The target is an acetyltransferase (GNAT) family protein from Neolewinella agarilytica, and the binder is a minibinder of 69 residues. Every structure and every effect on binding described here comes from computational prediction, not from a laboratory measurement.

Target sequence: MVVEKYNTINKIAAFPVEGFKALQQESQLEGYRFLLRLEKDWLNGTNTFSAAGEGLYEVRAQGELVAIGGINTDPYGASAADGRLRRFYVKEAYRRKGVGKMLVDFILQQHAANFERVSLYTGELAAGAFYVRCGFEKVLGEEKVSHRIELNS

Starting binder sequence: MPNFRQMTREQKREFMERQVEQGRAEGLTPAEAFARLYVENPDFDLFDVLEIMPLSPEDREILEKAAGN

The two are predicted to dock like this:
């Protein structure tokens, strides 16, 4: 239908944002911990996605927070040209409706001038398949990288 | 907590073993103890746990999910 027509993407400049606790609780119940880490790192100042080329974004559907995701300079990377997609979560009720791909595509487009490549890690088959659909390639033989996309900007 | 990223592999293993022992005294499984450390400590990540520690298949699965993205 037209649900995606009403989605907005905003850069997060202050944390927490409205609706974040509910999203965090949902992700925790699914067994994820990175949204807890996101909040702790932001509040203690160790990662506010504020270095050059970094950003954290939200997606809202008619005012409701439905996805979050960001990009850091890769802390495991060889140079400042290596980015890492991080803290990516789509509310369960909004999965497989294009929200996740829209957010990933947006982040990669907005930050293409800052990074030559973007890496991520997931050990989950379904998440891996999603990232392949977003244009990432599966990486073998790297402990901290499961998927990577090369950016030609 | 000392700067975990600067520890040697042996120092990391010894530190993580102590965390498992401390967590057990608090009623935590190894997976719960490491997930808490991951959330609370910016210098700590679960990749070192997955690489270095002997983990049950159940604990490994839980921690791989906790570390995701």
């Amino acid at each position: 239908m037209v649900v995606e027509k009403y989605n907005t993407i905003n850069k997060i400049a202050a944390f927490p944002v409205e609706g974040f606790k509910a999203l965090q609780q949902e992700s925790q119940l699914e067994g994820y911990r990175f949204l807890l880490r996101l909040e702790k790192d932001w509040l203690n100042g160790t990662n506010t996605f504020s270095a050059a080329g970094e950003g954290l974004y939200e997606v809202r559907a008619q005012g409701e927070l439905v996805a979050i995701g960001g990009i850091n300079t890769d802390p495991y990377g060889a140079s400042a040209a290596d980015g890492r997609l991080r803290r990516f979560y789509v509310k369960e009720a909004y999965r497989r409706k294009g929200v996740g791909k829209m957010l990933v595509d947006f982040i990669l487009q907005q930050h293409a001038a800052n990074f030559e490549r973007v890496s991520l890690y997931t050990g989950e088959l379904a998440a891996g398949a999603f990232y392949v659909r977003c244009g990432f390639e599966k990486v073998l033989g790297e402990e901290k990288v499961s998927h990577r996309i090369e950016l030609n900007s | 907590m000392p700067n975990f990223r600067q520890m040697t592999r042996e120092q990391k293993r010894e530190f993580m073993e102590r965390q498992v022992e401390q967590g057990r005294a608090e009623g935590l499984t190894p997976a719960e103890a490491f997930a808490r450390l991951y959330v609370e400590n910016p210098d700590f990540d679960l990749f070192d746990v997955l690489e270095i520690m002997p983990l049950s298949p159940e604990d490994r699965e839980i921690l791989e999910k906790a570390a995701g993205n």

## Round 1: G68V

The first substitution is G68V, in the loop at the binder's C-terminal end. Gly68 has no side chain to offer and makes only marginal contact with the target's Phe34 and Tyr121.

Predicted binding is essentially unchanged, so Gly68 stays in the parent. Val68 does pack against the target's Tyr32 and Thr122, but the neighbouring binder residue Asn69 loses its hydrogen bond to the target's Tyr131. The small hydrophobic gain may simply be offset by that polar loss.

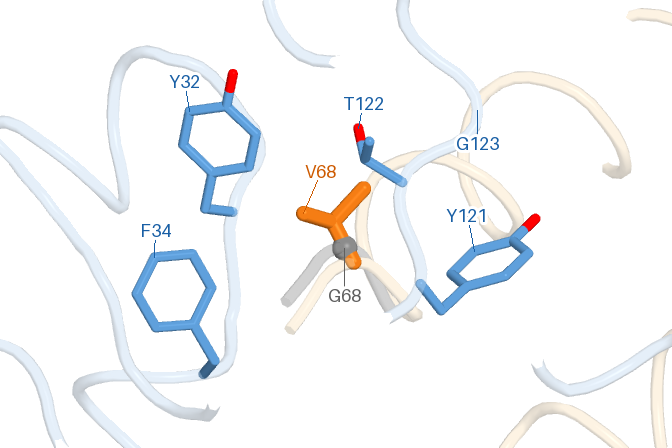
G68V in close-up, with the old side chain in gray, the new one in orange and target residues including Tyr32, Phe34, Tyr121 and Thr122 in blue. Only one of the repeated predictions is pictured each time, with dashes for its possible hydrogen bonds; the text counts only contacts that most of the models share.

## Round 2: F47Y

Phe47 sits on the binder's third helix, where its ring packs against the target's Tyr76, Tyr121 and Lys144. F47Y keeps the ring and adds a hydroxyl group.

The change is predicted to be neutral, and Phe47 is retained. Tyr47 packs on the same three target residues, and no hydrogen bond from the new hydroxyl appears. Small rearrangements elsewhere go both ways: binder Asp48 gains a salt bridge with the target's Lys144, while binder Lys65 loses its hydrogen bond to the backbone of Glu30. The likely reason for the tie is that the aromatic ring, common to both residues, does most of the work.

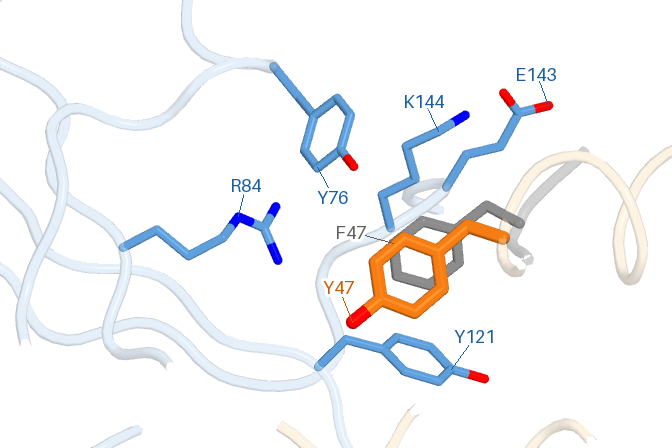
F47Y in close-up, beside the target's Tyr76, Tyr121, Glu143 and Lys144.

## Round 3: K65M

Lys65 is on the binder's fourth helix. Its side chain hydrogen-bonds to the backbone of the target's Glu30, forms a salt bridge with Glu124, and packs on Gly31, Tyr32 and Glu124. K65M exchanges the charged side chain for an uncharged, flexible one.

The model expects neither help nor hurt, and the parent keeps Lys65. Met65 retains only the packing on Tyr32. Meanwhile, binder Glu64 gains a hydrogen bond to the target's Tyr121, and the backbone of binder Ala66 pairs with that of Phe34. These gains may compensate for the lost polar contacts.

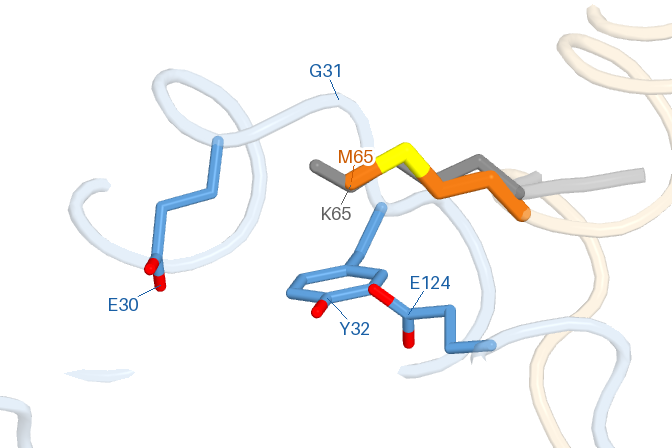
K65M in close-up, with the target's Glu30, Gly31, Tyr32 and Glu124.

## Round 4: Y38E

Tyr38, on the binder's second helix, packs against the target's Arg33 and Arg37 and hydrogen-bonds to Arg87; its backbone also hydrogen-bonds to Arg37. Y38E puts a negative charge among these three arginines while removing the aromatic ring.

The substitution is predicted to destabilize the complex severely, and Tyr38 remains. The model no longer places the binder with confidence, so there are no new contacts to interpret. A plausible inference is that opposite charge alone cannot replace the broad ring surface that covers the arginines.

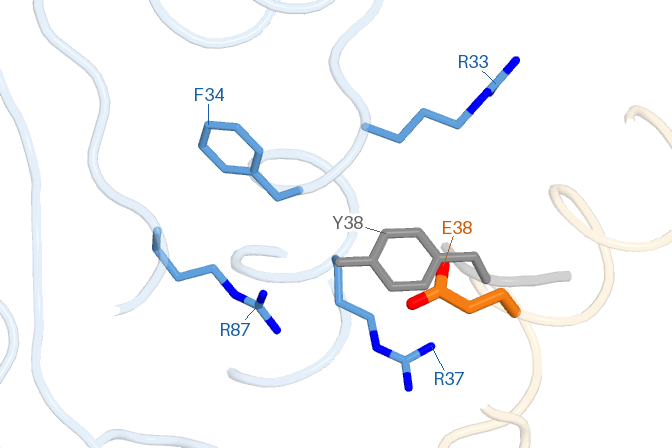
Y38E in close-up, near the target's Arg33, Phe34, Arg37 and Arg87.

## Round 5: N69Y

Asn69 is the binder's last residue. It packs on the target's Phe34, hydrogen-bonds to Tyr131, and pairs through its backbone with Arg87 and Tyr121. N69Y replaces a small polar side chain with a large aromatic one.

Predicted binding is stronger, and N69Y is carried into the new parent. Tyr69 gives up the listed contacts of Asn69 and packs on the target's Tyr121 instead. Elsewhere, binder Tyr38 now also packs on Phe34, Glu64 hydrogen-bonds to Tyr121, and the backbone of Ala66 pairs with Phe34, although Lys65 loses its salt bridge with Glu124. The larger aromatic surface against Tyr121 probably contributes to the gain.

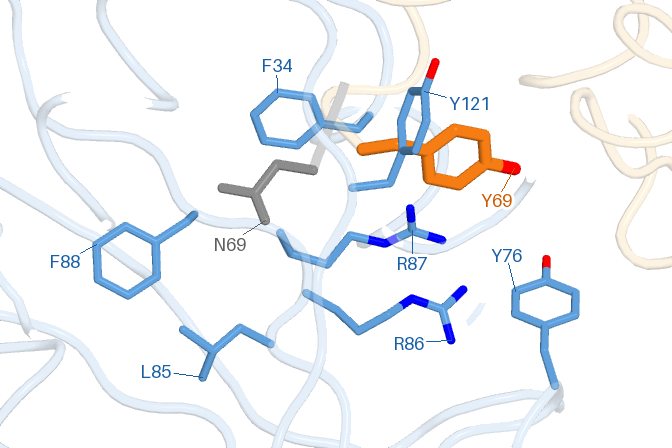
N69Y in close-up, with the target's Phe34, Arg87, Phe88 and Tyr121 among the residues drawn.

## Round 6: F47W

With Tyr69 in place, position 47 is revisited. Phe47 still packs on the target's Tyr76, Tyr121 and Lys144, and F47W offers a larger aromatic ring system.

The model ranks the two about equally, and Phe47 stays. Trp47 packs on the same three residues. Binder Lys65 regains its salt bridge with Glu124, but Glu64 loses its hydrogen bond to Tyr121, and both Val39 and Asp45 lose some packing. As with tyrosine, keeping an aromatic ring here appears to preserve binding, while extra size brings no clear benefit.

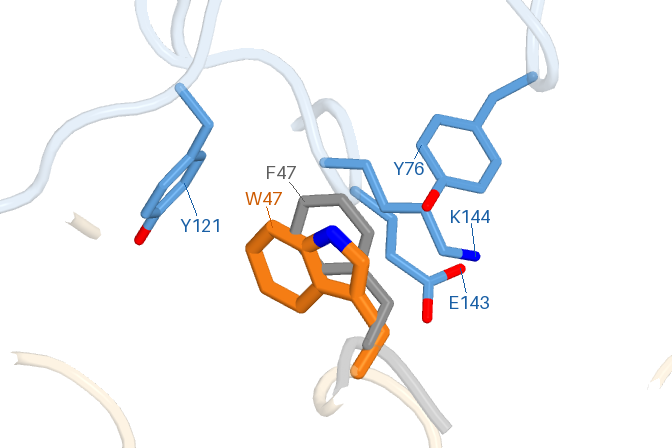
F47W in close-up, beside the target's Tyr76, Tyr121, Glu143 and Lys144.

## Round 7: V39Y

Val39 follows Tyr38 on the second helix and packs on the target's Arg33, Leu36 and Lys40. V39Y introduces a much bulkier side chain with a polar tip.

The substitution is expected to hurt binding badly, and the parent is unchanged. Tyr39 still packs on Leu36 and Lys40 but loses Arg33, and neighbouring Tyr38 loses its packing on Phe34. The added bulk probably disturbs a site that suits a compact hydrophobic residue.

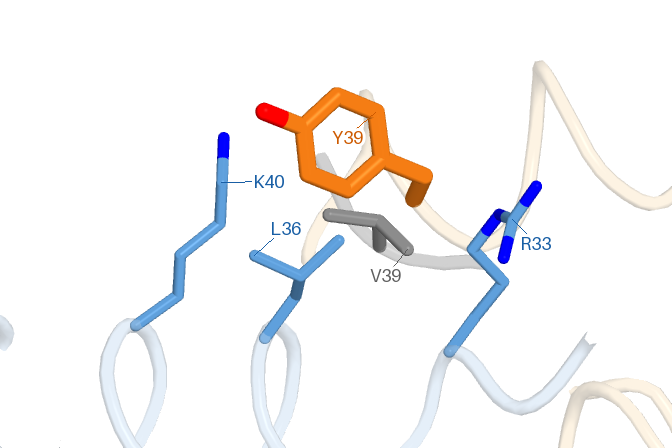
V39Y in close-up, with the target's Arg33, Leu36 and Lys40.

## Round 8: K65R

In the current parent, Lys65 hydrogen-bonds to the backbone of the target's Glu30 and packs on Tyr32 and Glu124. K65R keeps the positive charge but carries it on a larger group with more hydrogen-bonding capacity.

This one is predicted to stabilize the complex, and K65R joins N69Y in the parent. Arg65 keeps the hydrogen bond to Glu30, adds one to Tyr32, forms a salt bridge with Glu124, and packs on Gly31 and Tyr32. Binder Glu64 loses its contacts with Tyr121 in exchange. Arginine's ability to serve several polar partners at once is the likely advantage.

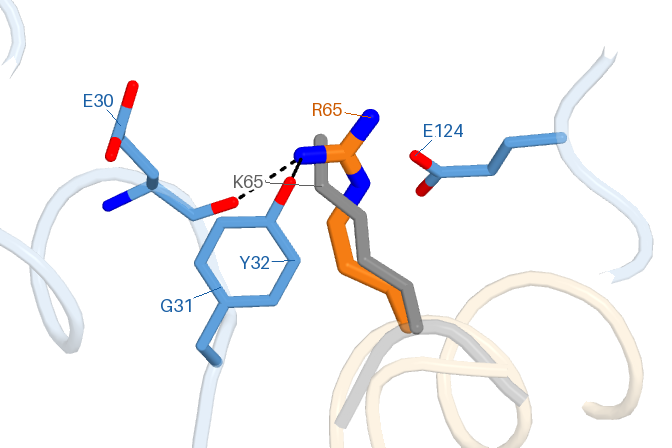
K65R in close-up, with the target's Glu30, Gly31, Tyr32 and Glu124.

## Round 9: R65M

R65M tests the same position without its charge. Arg65 has the contacts just described: polar links to the target's Glu30, Tyr32 and Glu124, plus packing on Gly31 and Tyr32.

Predicted binding is far weaker, and Arg65 is kept. Met65 still packs on Gly31 and Tyr32, but all the polar links are gone. Their loss is the probable cause. Methionine had seemed harmless in place of lysine, but that was before Tyr69 entered the parent, so the cost of losing the charge may depend on the surroundings.

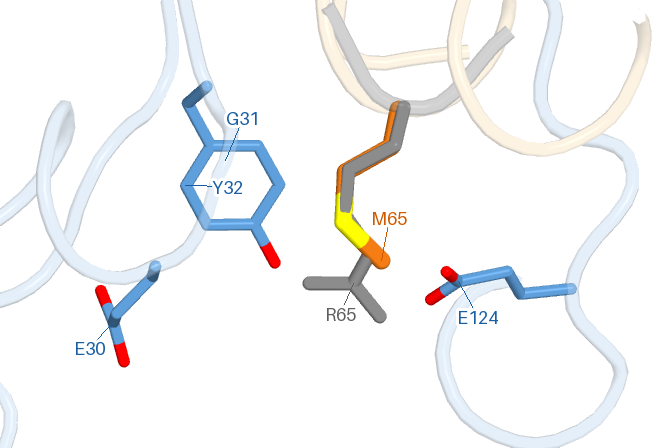
R65M in close-up, with the target's Glu30, Gly31, Tyr32 and Glu124.

## Round 10: Y69Q

Tyr69 packs on the target's Tyr121. Y69Q substitutes a flexible, uncharged polar side chain without a ring.

The complex is predicted to be strongly destabilized, and Tyr69 stays. Gln69 lies near several target residues, including Phe88 and Tyr121, but makes no substantial contact with any. Binder Tyr38 and Ala66 also lose their contacts with Phe34. Glutamine probably cannot supply the aromatic surface that tyrosine provides.

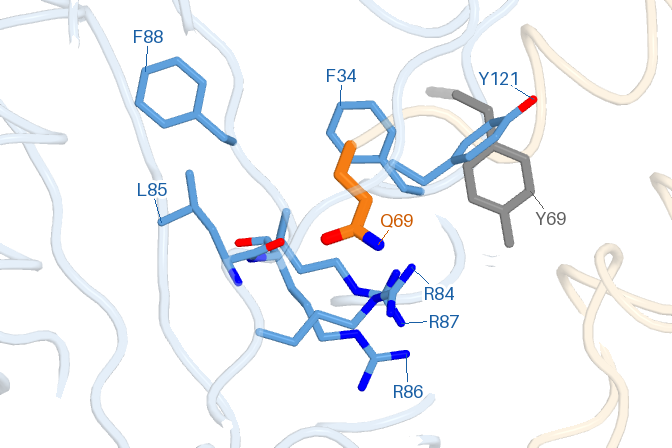
Y69Q in close-up, with the old binder laid onto the new pose and the target's Phe34, Arg87, Phe88 and Tyr121 among the residues drawn.

## Round 11: Y69K

Y69K also removes the ring that packs on the target's Tyr121, this time in favour of a long, positively charged chain.

The model expects weaker binding, though the drop is less severe than with glutamine. The parent stands. Lys69 packs on the target's Phe88 and Tyr131 rather than on Tyr121. Its long chain can evidently find hydrophobic neighbours, but this seems a poorer match than an aromatic ring.

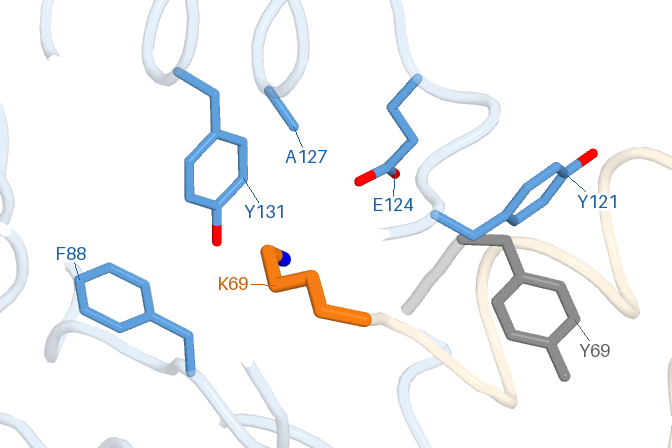
Y69K in close-up, with the old binder laid onto the new pose near the target's Phe88, Tyr121 and Tyr131.

## Round 12: D45Y

Asp45 lies in the loop before the third helix, where it hydrogen-bonds to and packs on the target's Tyr76. D45Y trades a small acid for a large aromatic residue.

Binding is predicted to suffer greatly, and Asp45 remains. Tyr45 still packs on Tyr76 but loses the hydrogen bond, and the new contacts between binder Glu64 and the target's Tyr121 do not make up the difference. Loss of the acidic group is a reasonable explanation, though the added bulk may also matter.

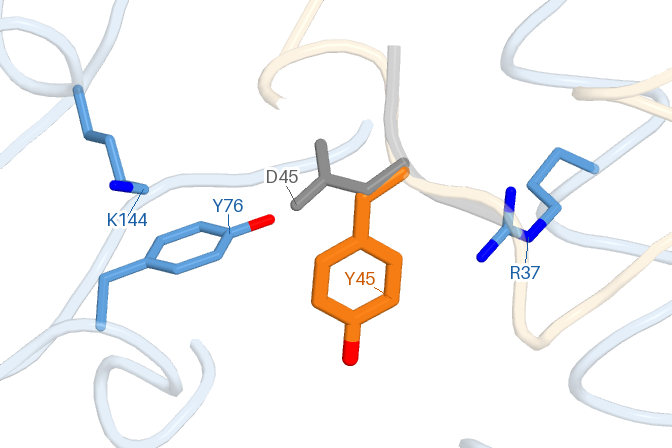
D45Y in close-up, with the target's Arg37, Tyr76 and Lys144.

## Round 13: F47Q

F47Q takes the aromatic ring away from position 47, where Phe47 packs on the target's Tyr76, Tyr121 and Lys144.

The predicted result is a much weaker complex, so Phe47 is retained. Gln47 packs only on Tyr121, the binder shifts in its computed pose, and Asp45 loses its packing on Tyr76. Since tyrosine and tryptophan were both tolerated here, the missing ring is the likely problem.

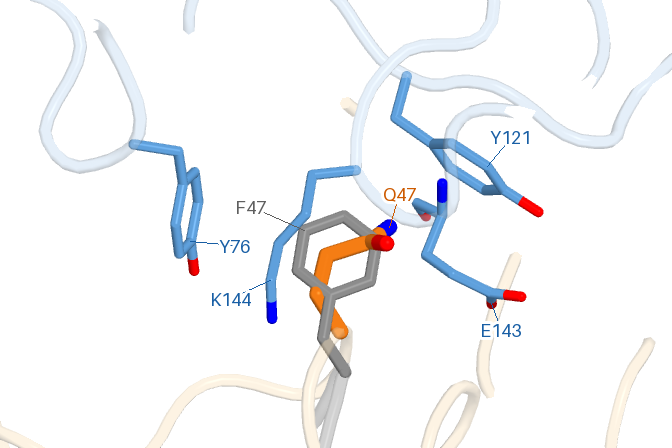
F47Q in close-up, beside the target's Tyr76, Tyr121, Glu143 and Lys144.

## Round 14: Y69H

Y69H replaces the ring packed on the target's Tyr121 with a smaller, more polar aromatic one.

Predicted binding is weaker, and Tyr69 keeps its place. His69 packs on Phe88 instead, its backbone pairs with that of Arg87, and binder Glu64 gains a hydrogen bond to Tyr121. These contacts do not appear to compensate, which suggests that aromaticity alone is not enough and that tyrosine's larger ring matters.

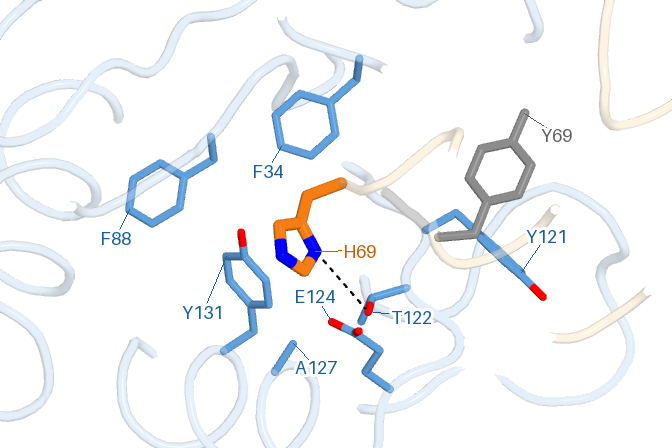
Y69H in close-up, with the old binder laid onto the new pose near the target's Phe34, Phe88, Tyr121 and Tyr131.

## Round 15: P42S

Pro42 is in the loop after the second helix. Its backbone hydrogen-bonds to the target's Arg37, and its ring packs on Thr46. P42S swaps that ring for a small side chain bearing a hydroxyl.

The substitution is expected to help, and P42S joins N69Y and K65R in the parent. Ser42 preserves both earlier contacts and adds hydrogen bonds to the target's Asp41, Asn44 and Thr46. The backbone of binder Glu40 also gains a hydrogen bond to the target's Lys40, while binder Arg5 comes close to the like-charged Arg37. The hydroxyl probably suits this polar patch in a way proline cannot.

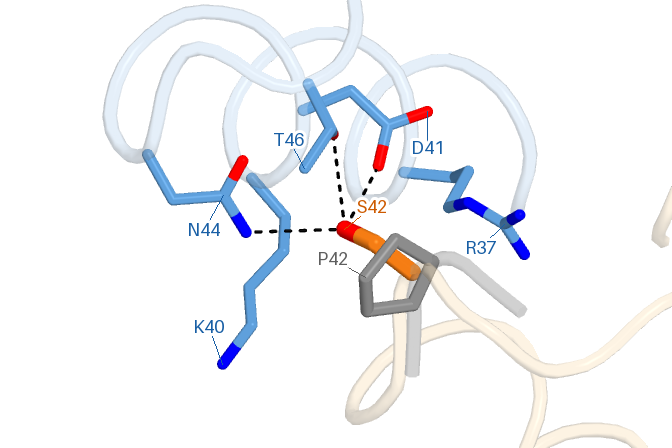
P42S in close-up, with the target's Arg37, Asp41, Asn44 and Thr46 among the residues drawn.

## Round 16: D45E

D45E retains the acid that hydrogen-bonds to the target's Tyr76 but lengthens the side chain.

The prediction is a tie, and Asp45 stays. Glu45 keeps the hydrogen bond and adds a salt bridge with the target's Arg37, but it loses the packing on Tyr76, and the hydrogen bond between binder Glu40 and the target's Lys40 disappears. Gains and losses may roughly cancel.

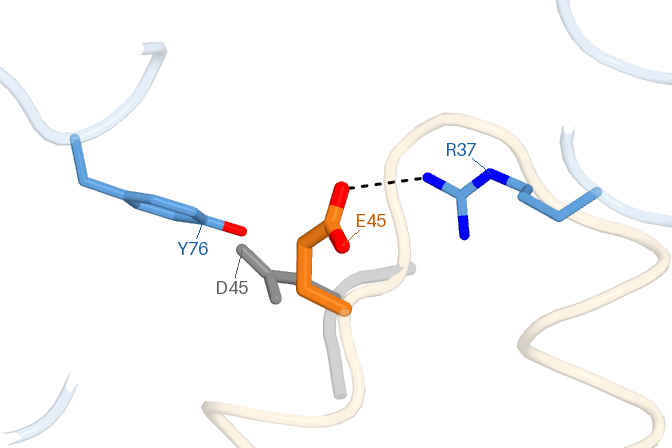
D45E in close-up, with the target's Arg37 and Tyr76.

## The resulting design

The best design overall is the parent from round 15, the starting binder with N69Y + K65R + P42S. Its predicted binding is far stronger than that of the start, and the model places its interface with confidence.

Final binder sequence: MPNFRQMTREQKREFMERQVEQGRAEGLTPAEAFARLYVENSDFDLFDVLEIMPLSPEDREILERAAGY

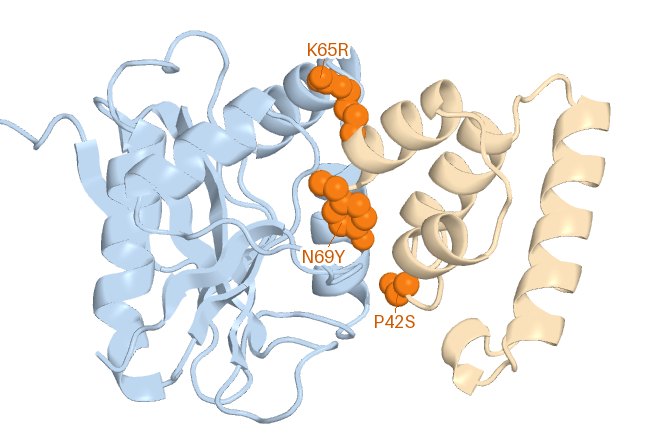
The whole final complex, with the target in pale blue, the binder in pale orange and the side chains that differ from the start as orange spheres.

## What this target wants from a binder

The predictions favor an aromatic side chain at position 47, against the target's Tyr76, Tyr121 and Lys144. Phenylalanine, tyrosine and tryptophan serve about equally well, while glutamine does not. At position 69, beside Tyr121, tyrosine is preferred over asparagine, glutamine, lysine and histidine.

Position 65 faces Glu30, Tyr32 and Glu124, and arginine is the best choice tested. Removing its charge is costly in the later design, though replacing lysine with methionine was neutral in the starting one. Position 42 favors serine, whose small hydroxyl side chain suits the polar group of Asp41, Asn44 and Thr46. Position 45 appears to want an acid near Tyr76, with aspartate and glutamate equivalent.

On the second helix, the predictions favor keeping Tyr38 over the target's arginines and a compact hydrophobic residue at position 39, although each rests on a single substitution. Position 68 seems indifferent to the one change tried. The things to avoid are a glutamate at 38, a bulky ring at 39 or 45, and the loss of the aromatic ring at 47 or 69.